Designing a nanobody against excinuclease ABC subunit C

Target, excinuclease ABC subunit C from Pseudomonadota: MWYVYFLKLSSGDIYVGSTNDLKRRFSLHRAGQVLSTKARLPVELKSYVAVETKEHARELEIYFKSGSGKAVALKRLVRTSKPAE

Starting nanobody, numbered sequentially along the chain: QWQLVESGGGLVQAGGSLRLSCTASGFTISTTSNGWYRQTAGNEREWVAFIFRFGYILYADSVKGRFTISRDNAKNTVYLQMNSLKPEDTAVYYCAANRIRGRRAKEYWGQGTPVTVSS

A model of the two together, with the target as the first chain:
Amino acid sequence: MWYVYFLKLSSGDIYVGSTNDLKRRFSLHRAGQVLSTKARLPVELKSYVAVETKEHARELEIYFKSGSGKAVALKRLVRTSKPAE
Amino acid sequence: QWQLVESGGGLVQAGGSLRLSCTASGFTISTTSNGWYRQTAGNEREWVAFIFRFGYILYADSVKGRFTISRDNAKNTVYLQMNSLKPEDTAVYYCAANRIRGRRAKEYWGQGTPVTVSS
Repeated sequence: MWYVYFLKLSSGDIYVGSTNDLKRRFSLHRAGQVLSTKARLPVELKSYVAVETKEHARELEIYFKSGSGKAVALKRLVRTSKPAE
Repeated sequence: QWQLVESGGGLVQAGGSLRLSCTASGFTISTTSNGWYRQTAGNEREWVAFIFRFGYILYADSVKGRFTISRDNAKNTVYLQMNSLKPEDTAVYYCAANRIRGRRAKEYWGQGTPVTVSS
């Protein structure tokens, strides 16, 4: 199982990444071990999408990093809760 | 040259239905991810629905349960079926296609089709 995940950075920006081990990857971000995010700690895991393959995760990540895809992510996927959670 | 052409817009009464079509030329729609967006005067373009190349679908909360995105690969066309239309759905609707090239998504946009929902 692969995950495309969304972090809220201290700057307010949304970071998009993908991994097959979300718990470990998020711990690396929080510990300042990821170059792309260490200057904008603390980070908050806002949401993620689970997909079956690495290829699908790569396609989602690339799309959500684009201008149009970032807008989709902000409107649909960065919300931290589902109704009635 | 890659083109997207929207059609099916128009005037409809509240509670009515409308189907938008977006036909691709110069490329095969099934090799892209596709979306519908809308824009009202004085506002930023708003995402409505998106279908990924591999079939994963997302909707904005404001249209979920009322709108349906689909593709007909034989007709090289993406559809947006809009049911239970409300006056707040009035906008110019735009179709988009996204192709992954290396580490970037390349975007293509249609010119838009206006939809007016009267009360």

All structures and outcomes below were computed, and none was tested in the laboratory.

1. With the starting nanobody as the template, histidine in place of both Arg53 and Phe54, plus methionine in place of Leu58, reduced predicted binding. In this CDR2 stretch, Arg53 had formed a salt bridge with target Glu59, Phe54 had rested on target His56, Glu59 and Leu60, and Leu58 on target Phe64. The variant could not be placed reliably, and no single edit could be blamed.

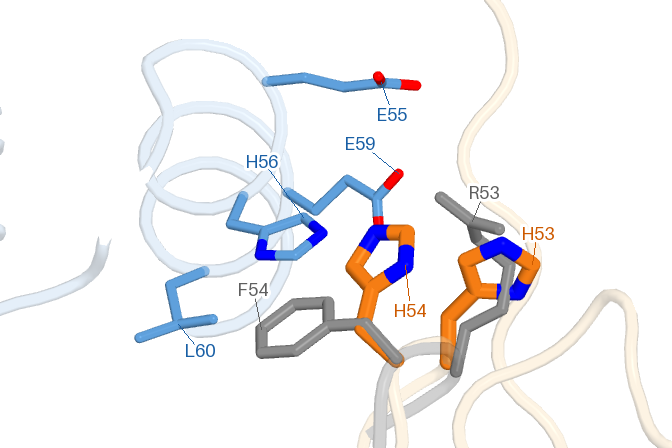
Histidine in place of Arg53 and Phe54, overlaid on the template's pose near target Glu55, His56, Glu59 and Leu60, with old side chains gray, new ones orange and target residues blue. Throughout, dashed lines are the polar contacts of just the one model drawn; the text goes by what most predictions agree on, which may be fewer bonds.

2. Tyrosine in place of both Phe50 and Phe52, with proline in place of Ile100, was predicted to impair binding. The phenylalanines had together covered target Leu60, Tyr63 and Phe64, and Ile100 had met target Ile62. No dependable complex emerged. Buried hydroxyls or a proline-constrained CDR3 might have been responsible.

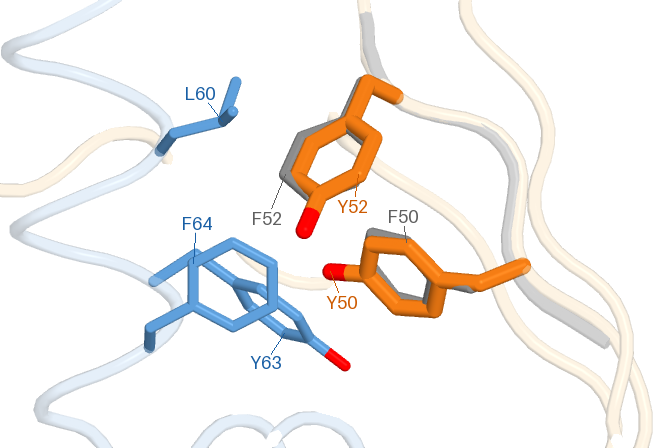
Tyrosine in place of Phe50 and Phe52, overlaid on the template's pose near target Leu60, Tyr63 and Phe64.

3. Methionine in place of Tyr56 left predicted binding about the same. The flexible side chain kept tyrosine's contact with target Val49 and also reached target Leu60, but the template was retained.

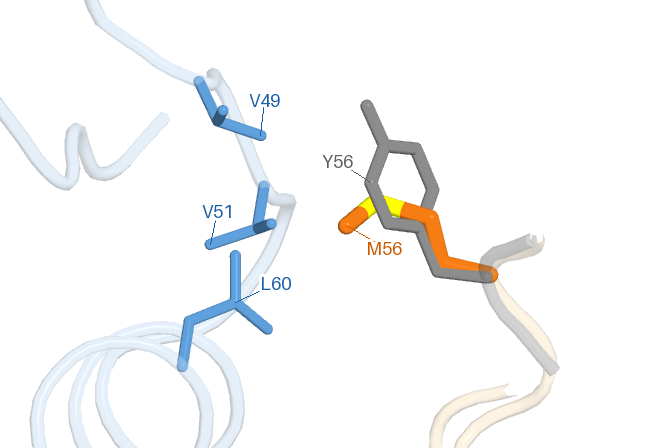
Methionine in place of Tyr56, with target Val49, Val51 and Leu60.

4. With lysine in place of Phe54, computed binding went down. The ring had lain against target His56, Glu59 and Leu60, whereas the variant's position was uncertain. Despite the nearby glutamate, a positive charge seemed a poor substitute for a broad nonpolar face.

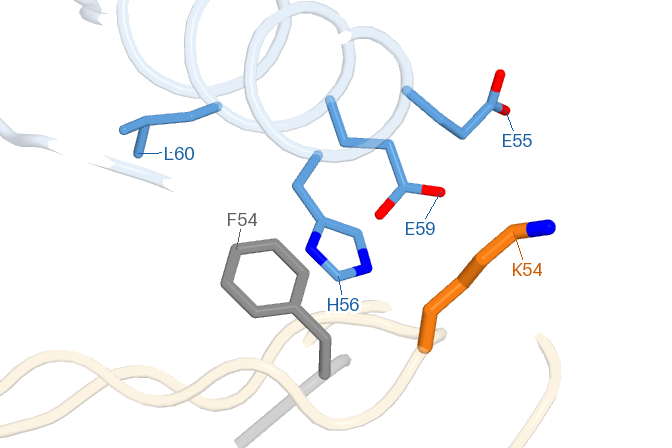
Lysine in place of Phe54, with target Glu55, His56, Glu59 and Leu60.

5. Isoleucine in place of Ala105, in CDR3, made little difference to computed binding. Alanine had only grazed target Ile62 and Ser66, while isoleucine settled against Ile62 and Tyr63. Binder Tyr37 and Asn98 lost their contacts with that tyrosine, perhaps cancelling the gain, and the edit was set aside.

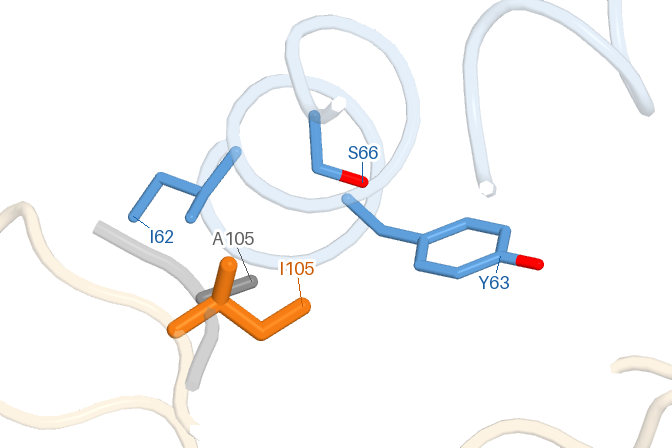
Isoleucine in place of Ala105, with target Ile62, Tyr63 and Ser66.

6. With valine in place of Phe50, predicted binding was essentially unchanged, and the template stood. The smaller side chain still met target Tyr63, now joined by binder Ser33, and binder Asn98 gained a hydrogen bond to target Ser68. The ring appeared dispensable.

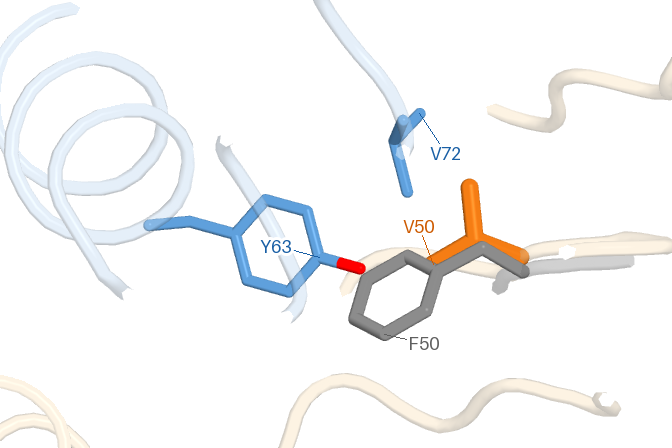
Valine in place of Phe50, with target Tyr63 and Val72.

7. Valine in place of Phe50, methionine in place of Tyr56 and isoleucine in place of Ala105 together improved predicted binding greatly, and this variant became the template. Val50 drew back from target Tyr63, Ile105 covered target Ile62, Tyr63 and Ser66, and Met56 spanned target Val49 and Leu60. Binder Tyr37 gained a hydrogen bond to the backbone of target Ser68, although binder Leu58 loosened from target Phe64. Since each edit alone had been neutral, they appeared to cooperate, perhaps because less bulk at position 50 let the surfaces settle differently.

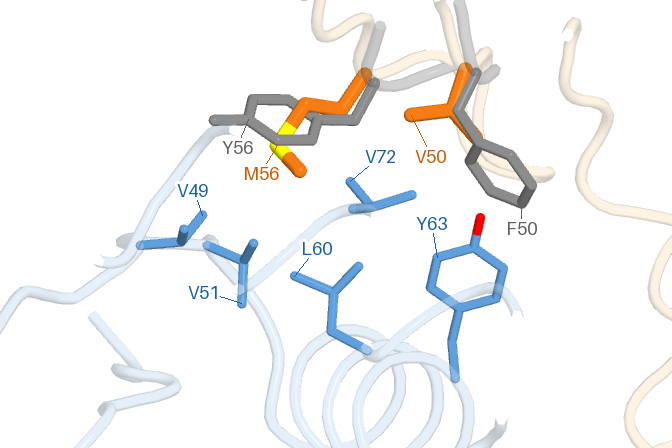
Methionine in place of Tyr56 and valine in place of Phe50, with target Val49, Val51, Leu60, Tyr63 and Val72.

8. Phenylalanine in place of Val50 was predicted to impair binding. The restored ring pressed on target Tyr63, which valine had only brushed, but binder Tyr37 lost its bond to target Ser68, and binder Glu46 and Trp47 left target Lys75. A size difference that had been neutral in the starting nanobody now mattered.

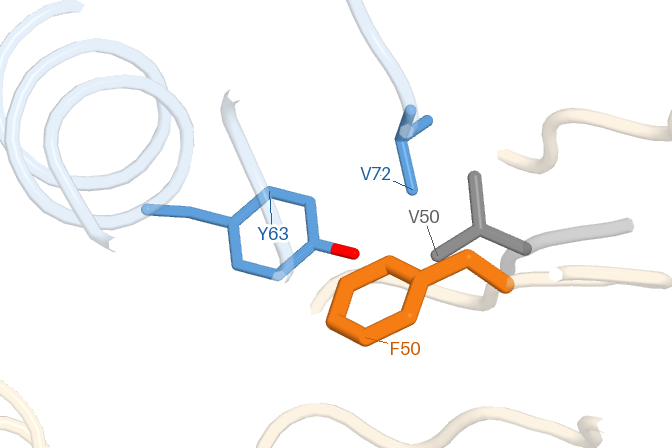
Phenylalanine in place of Val50, with target Tyr63 and Val72.

9. Leucine in place of Asn98 sent computed binding down. Either side chain lay against target Tyr63, but with leucine, binder Ile105 lost that ring, and binder Glu46 and Ala60 lost target Lys75. The bulkier residue may have crowded its CDR3 neighbour.

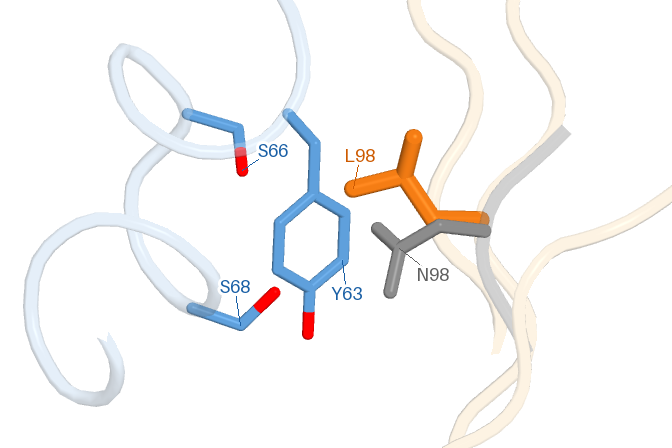
Leucine in place of Asn98, with target Tyr63, Ser66 and Ser68.

10. Phenylalanine in place of Val50, threonine in place of Arg53 and leucine in place of Met56 reduced predicted binding. Phe50 returned to target Tyr63, Thr53 exchanged a salt bridge for hydrogen bonds to target Glu59, and Leu56 kept target Leu60 but lost Val49. Phe50 had already been unfavorable in this template, so the other edits could not be judged from this variant.

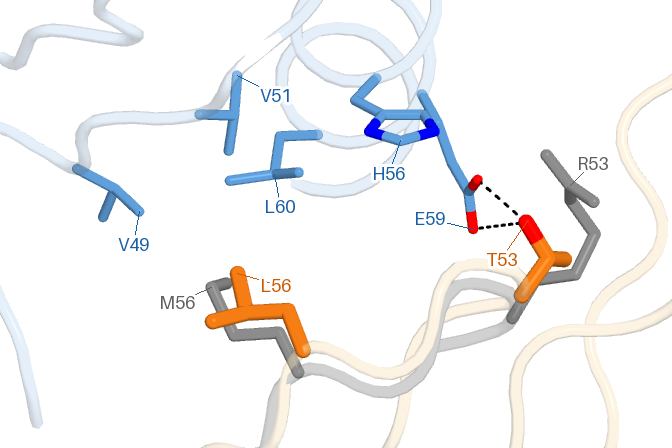
Leucine in place of Met56 and threonine in place of Arg53, with target Val49, Val51, His56, Glu59 and Leu60.

11. With serine in place of Phe52, computed binding went down sharply. The ring had covered target Leu60, Tyr63 and Phe64, while serine offered only a hydrogen bond to target His56. Binder Phe54 and Met56 also lost target Leu60 and Val49, respectively, suggesting that the ring had anchored CDR2 on this hydrophobic patch.

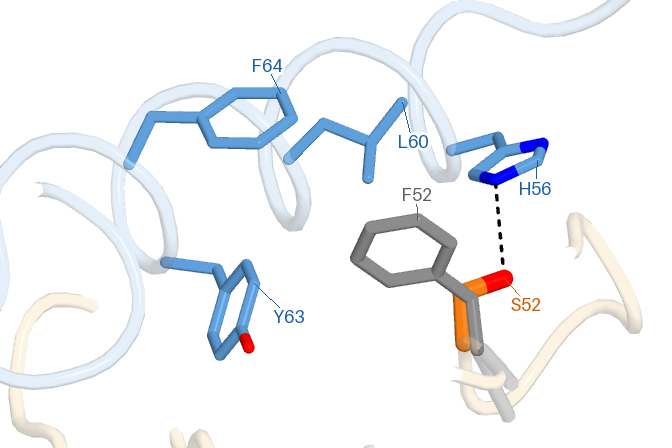
Serine in place of Phe52, with target His56, Leu60, Tyr63 and Phe64.

12. Glutamate in place of Leu58 was predicted to impair binding severely. Leucine had lightly touched target Phe64, Val72, Arg76 and Leu77, and glutamate formed a salt bridge with Arg76. That pairing probably failed to repay the cost of stripping water from a charge in largely nonpolar surroundings.

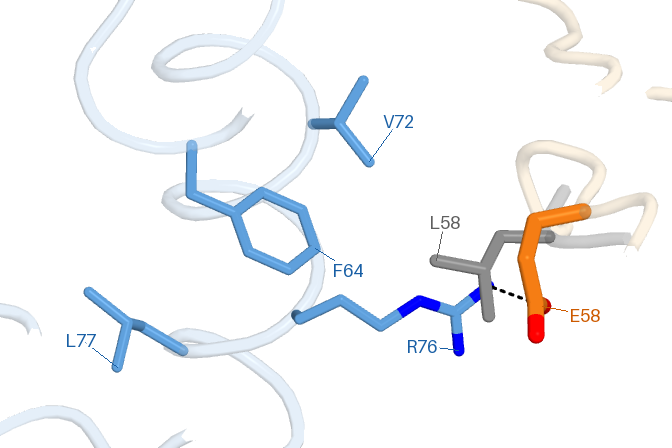
Glutamate in place of Leu58, with target Phe64, Val72, Arg76 and Leu77.

13. Leucine in place of Met56, alone this time, reduced predicted binding. Contact with target Leu60 survived, but that with target Val49 disappeared. Branched leucine apparently lacked the reach of methionine or the original tyrosine.

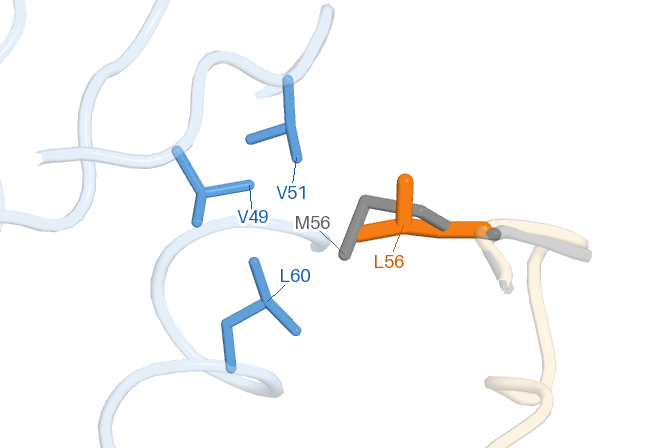
Leucine in place of Met56, with target Val49, Val51 and Leu60.

14. Histidine in place of Phe54, with leucine in place of both Tyr59 and Arg103, greatly reduced predicted binding. Phe54 had rested on target His56 and Leu60, the Tyr59 backbone had hydrogen-bonded to target Arg76, and Arg103 had skimmed target Arg58 and Ile62. Without a trustworthy complex the cause remained open, though every variant lacking Phe54 had fared poorly.

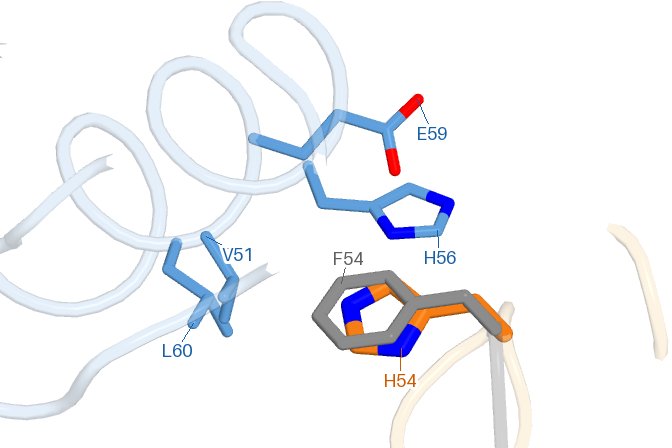
Histidine in place of Phe54, with target Val51, His56, Glu59 and Leu60.

15. With valine in place of Leu58, computed binding went down. The shorter side chain made no lasting contact where leucine had made light ones, and binder Trp47 and Tyr59 lost their hold on target Arg76. Length seemed to matter here as well as nonpolar character.

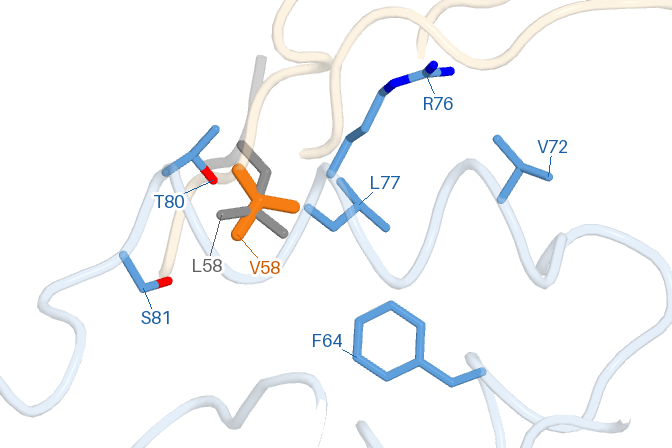
Valine in place of Leu58, with target Phe64, Val72, Arg76, Leu77, Thr80 and Ser81.

16. Alanine in place of Ile105 was predicted to impair binding. Isoleucine had covered target Ile62, Tyr63 and Ser66, whereas the methyl group scarcely reached Ile62 and Ser66. The extra bulk, neutral in the starting nanobody, appeared useful alongside binder Val50 and Met56.

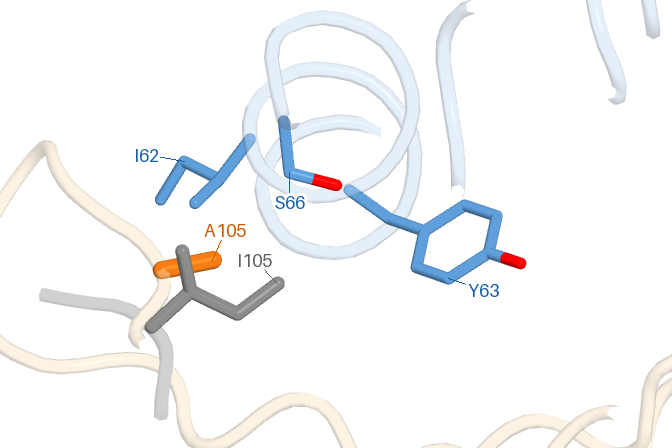
Alanine in place of Ile105, with target Ile62, Tyr63 and Ser66.

17. Threonine in place of Arg53 improved predicted binding and entered the template. The salt bridge to target Glu59 gave way to close packing and hydrogen bonds with that residue, including one through the backbone. Binder Phe54 also reached target Val51, though some contacts with target Ser68 and Lys75 lapsed. A short polar side chain may have fitted better than flexible arginine, a benefit probably masked by the accompanying edits in variant 10.

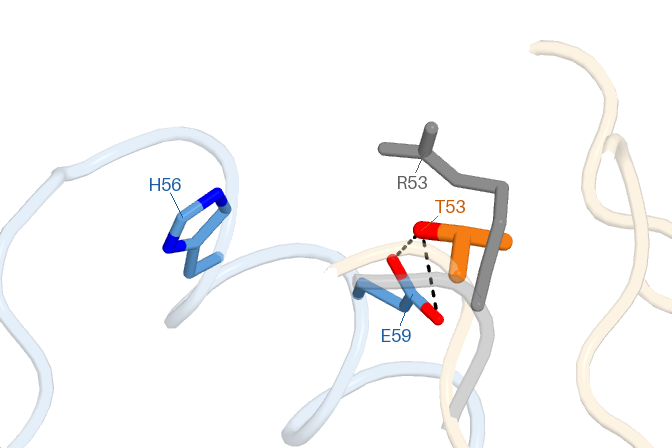
Threonine in place of Arg53, with target His56 and Glu59.

18. With glutamine in place of Glu107, computed binding went up, and the edit was kept. The hydrogen bond to target Ser68 faded to a glancing contact, binder Phe52 gained target Glu59, and binder Ile105 lost target Ser66. These changes did not clearly explain the improvement.

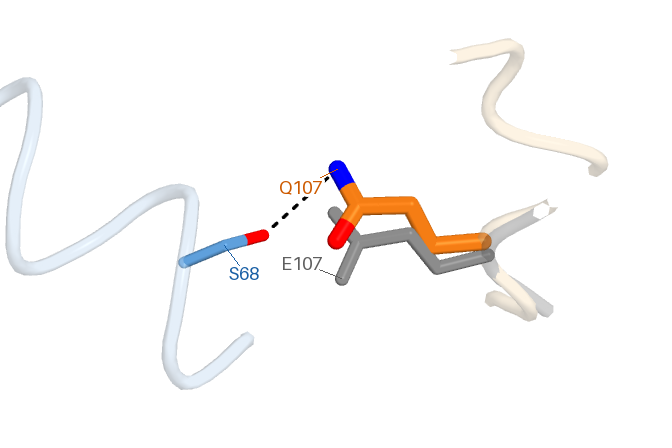
Glutamine in place of Glu107, with target Ser68.

The best design carried Val50, Thr53, Met56, Ile105 and Gln107. Its interface was modelled with confidence, and its predicted binding was far better than that of the starting nanobody.

Final sequence: QWQLVESGGGLVQAGGSLRLSCTASGFTISTTSNGWYRQTAGNEREWVAVIFTFGMILYADSVKGRFTISRDNAKNTVYLQMNSLKPEDTAVYYCAANRIRGRRIKQYWGQGTPVTVSS

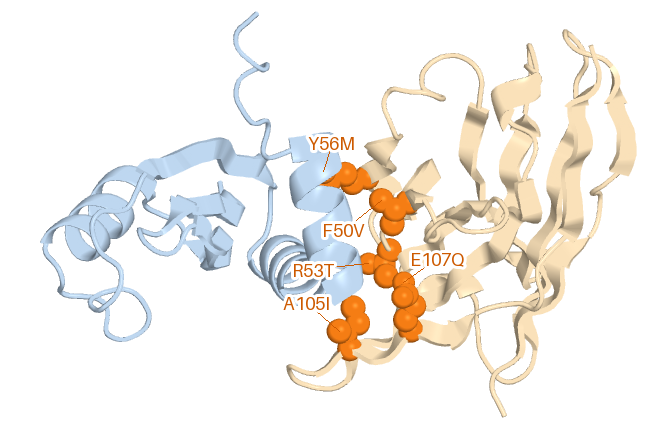
The final complex, with the target pale blue, the binder pale orange and side chains that differ from the start as orange spheres.

The predictions favored a binder that covered the target's hydrophobic surface around Leu60, Tyr63 and Phe64, mainly through CDR2. On the binder, that meant phenylalanine at 52 and 54, a side chain at 56 long enough to span target Val49 and Leu60, and leucine at 58. Threonine at 53 suited target Glu59 better than arginine did. Small Val50 and bulky Ile105 helped in combination with Met56, although none helped alone. In CDR3, asparagine was preferred to leucine at 98 and glutamine to glutamate at 107, while Ile100 lay against target Glu59 and Ile62. Framework Glu46, Trp47 and Asp61, never edited, met the target between Val72 and Arg79.

The predictions disfavored serine at 52, lysine at 54, glutamate or valine at 58, leucine at 56, and a return to Phe50 or Ala105 once the combination was in place. A new hydrogen bond or salt bridge did not make up for losing a nonpolar side chain at 52 or 58.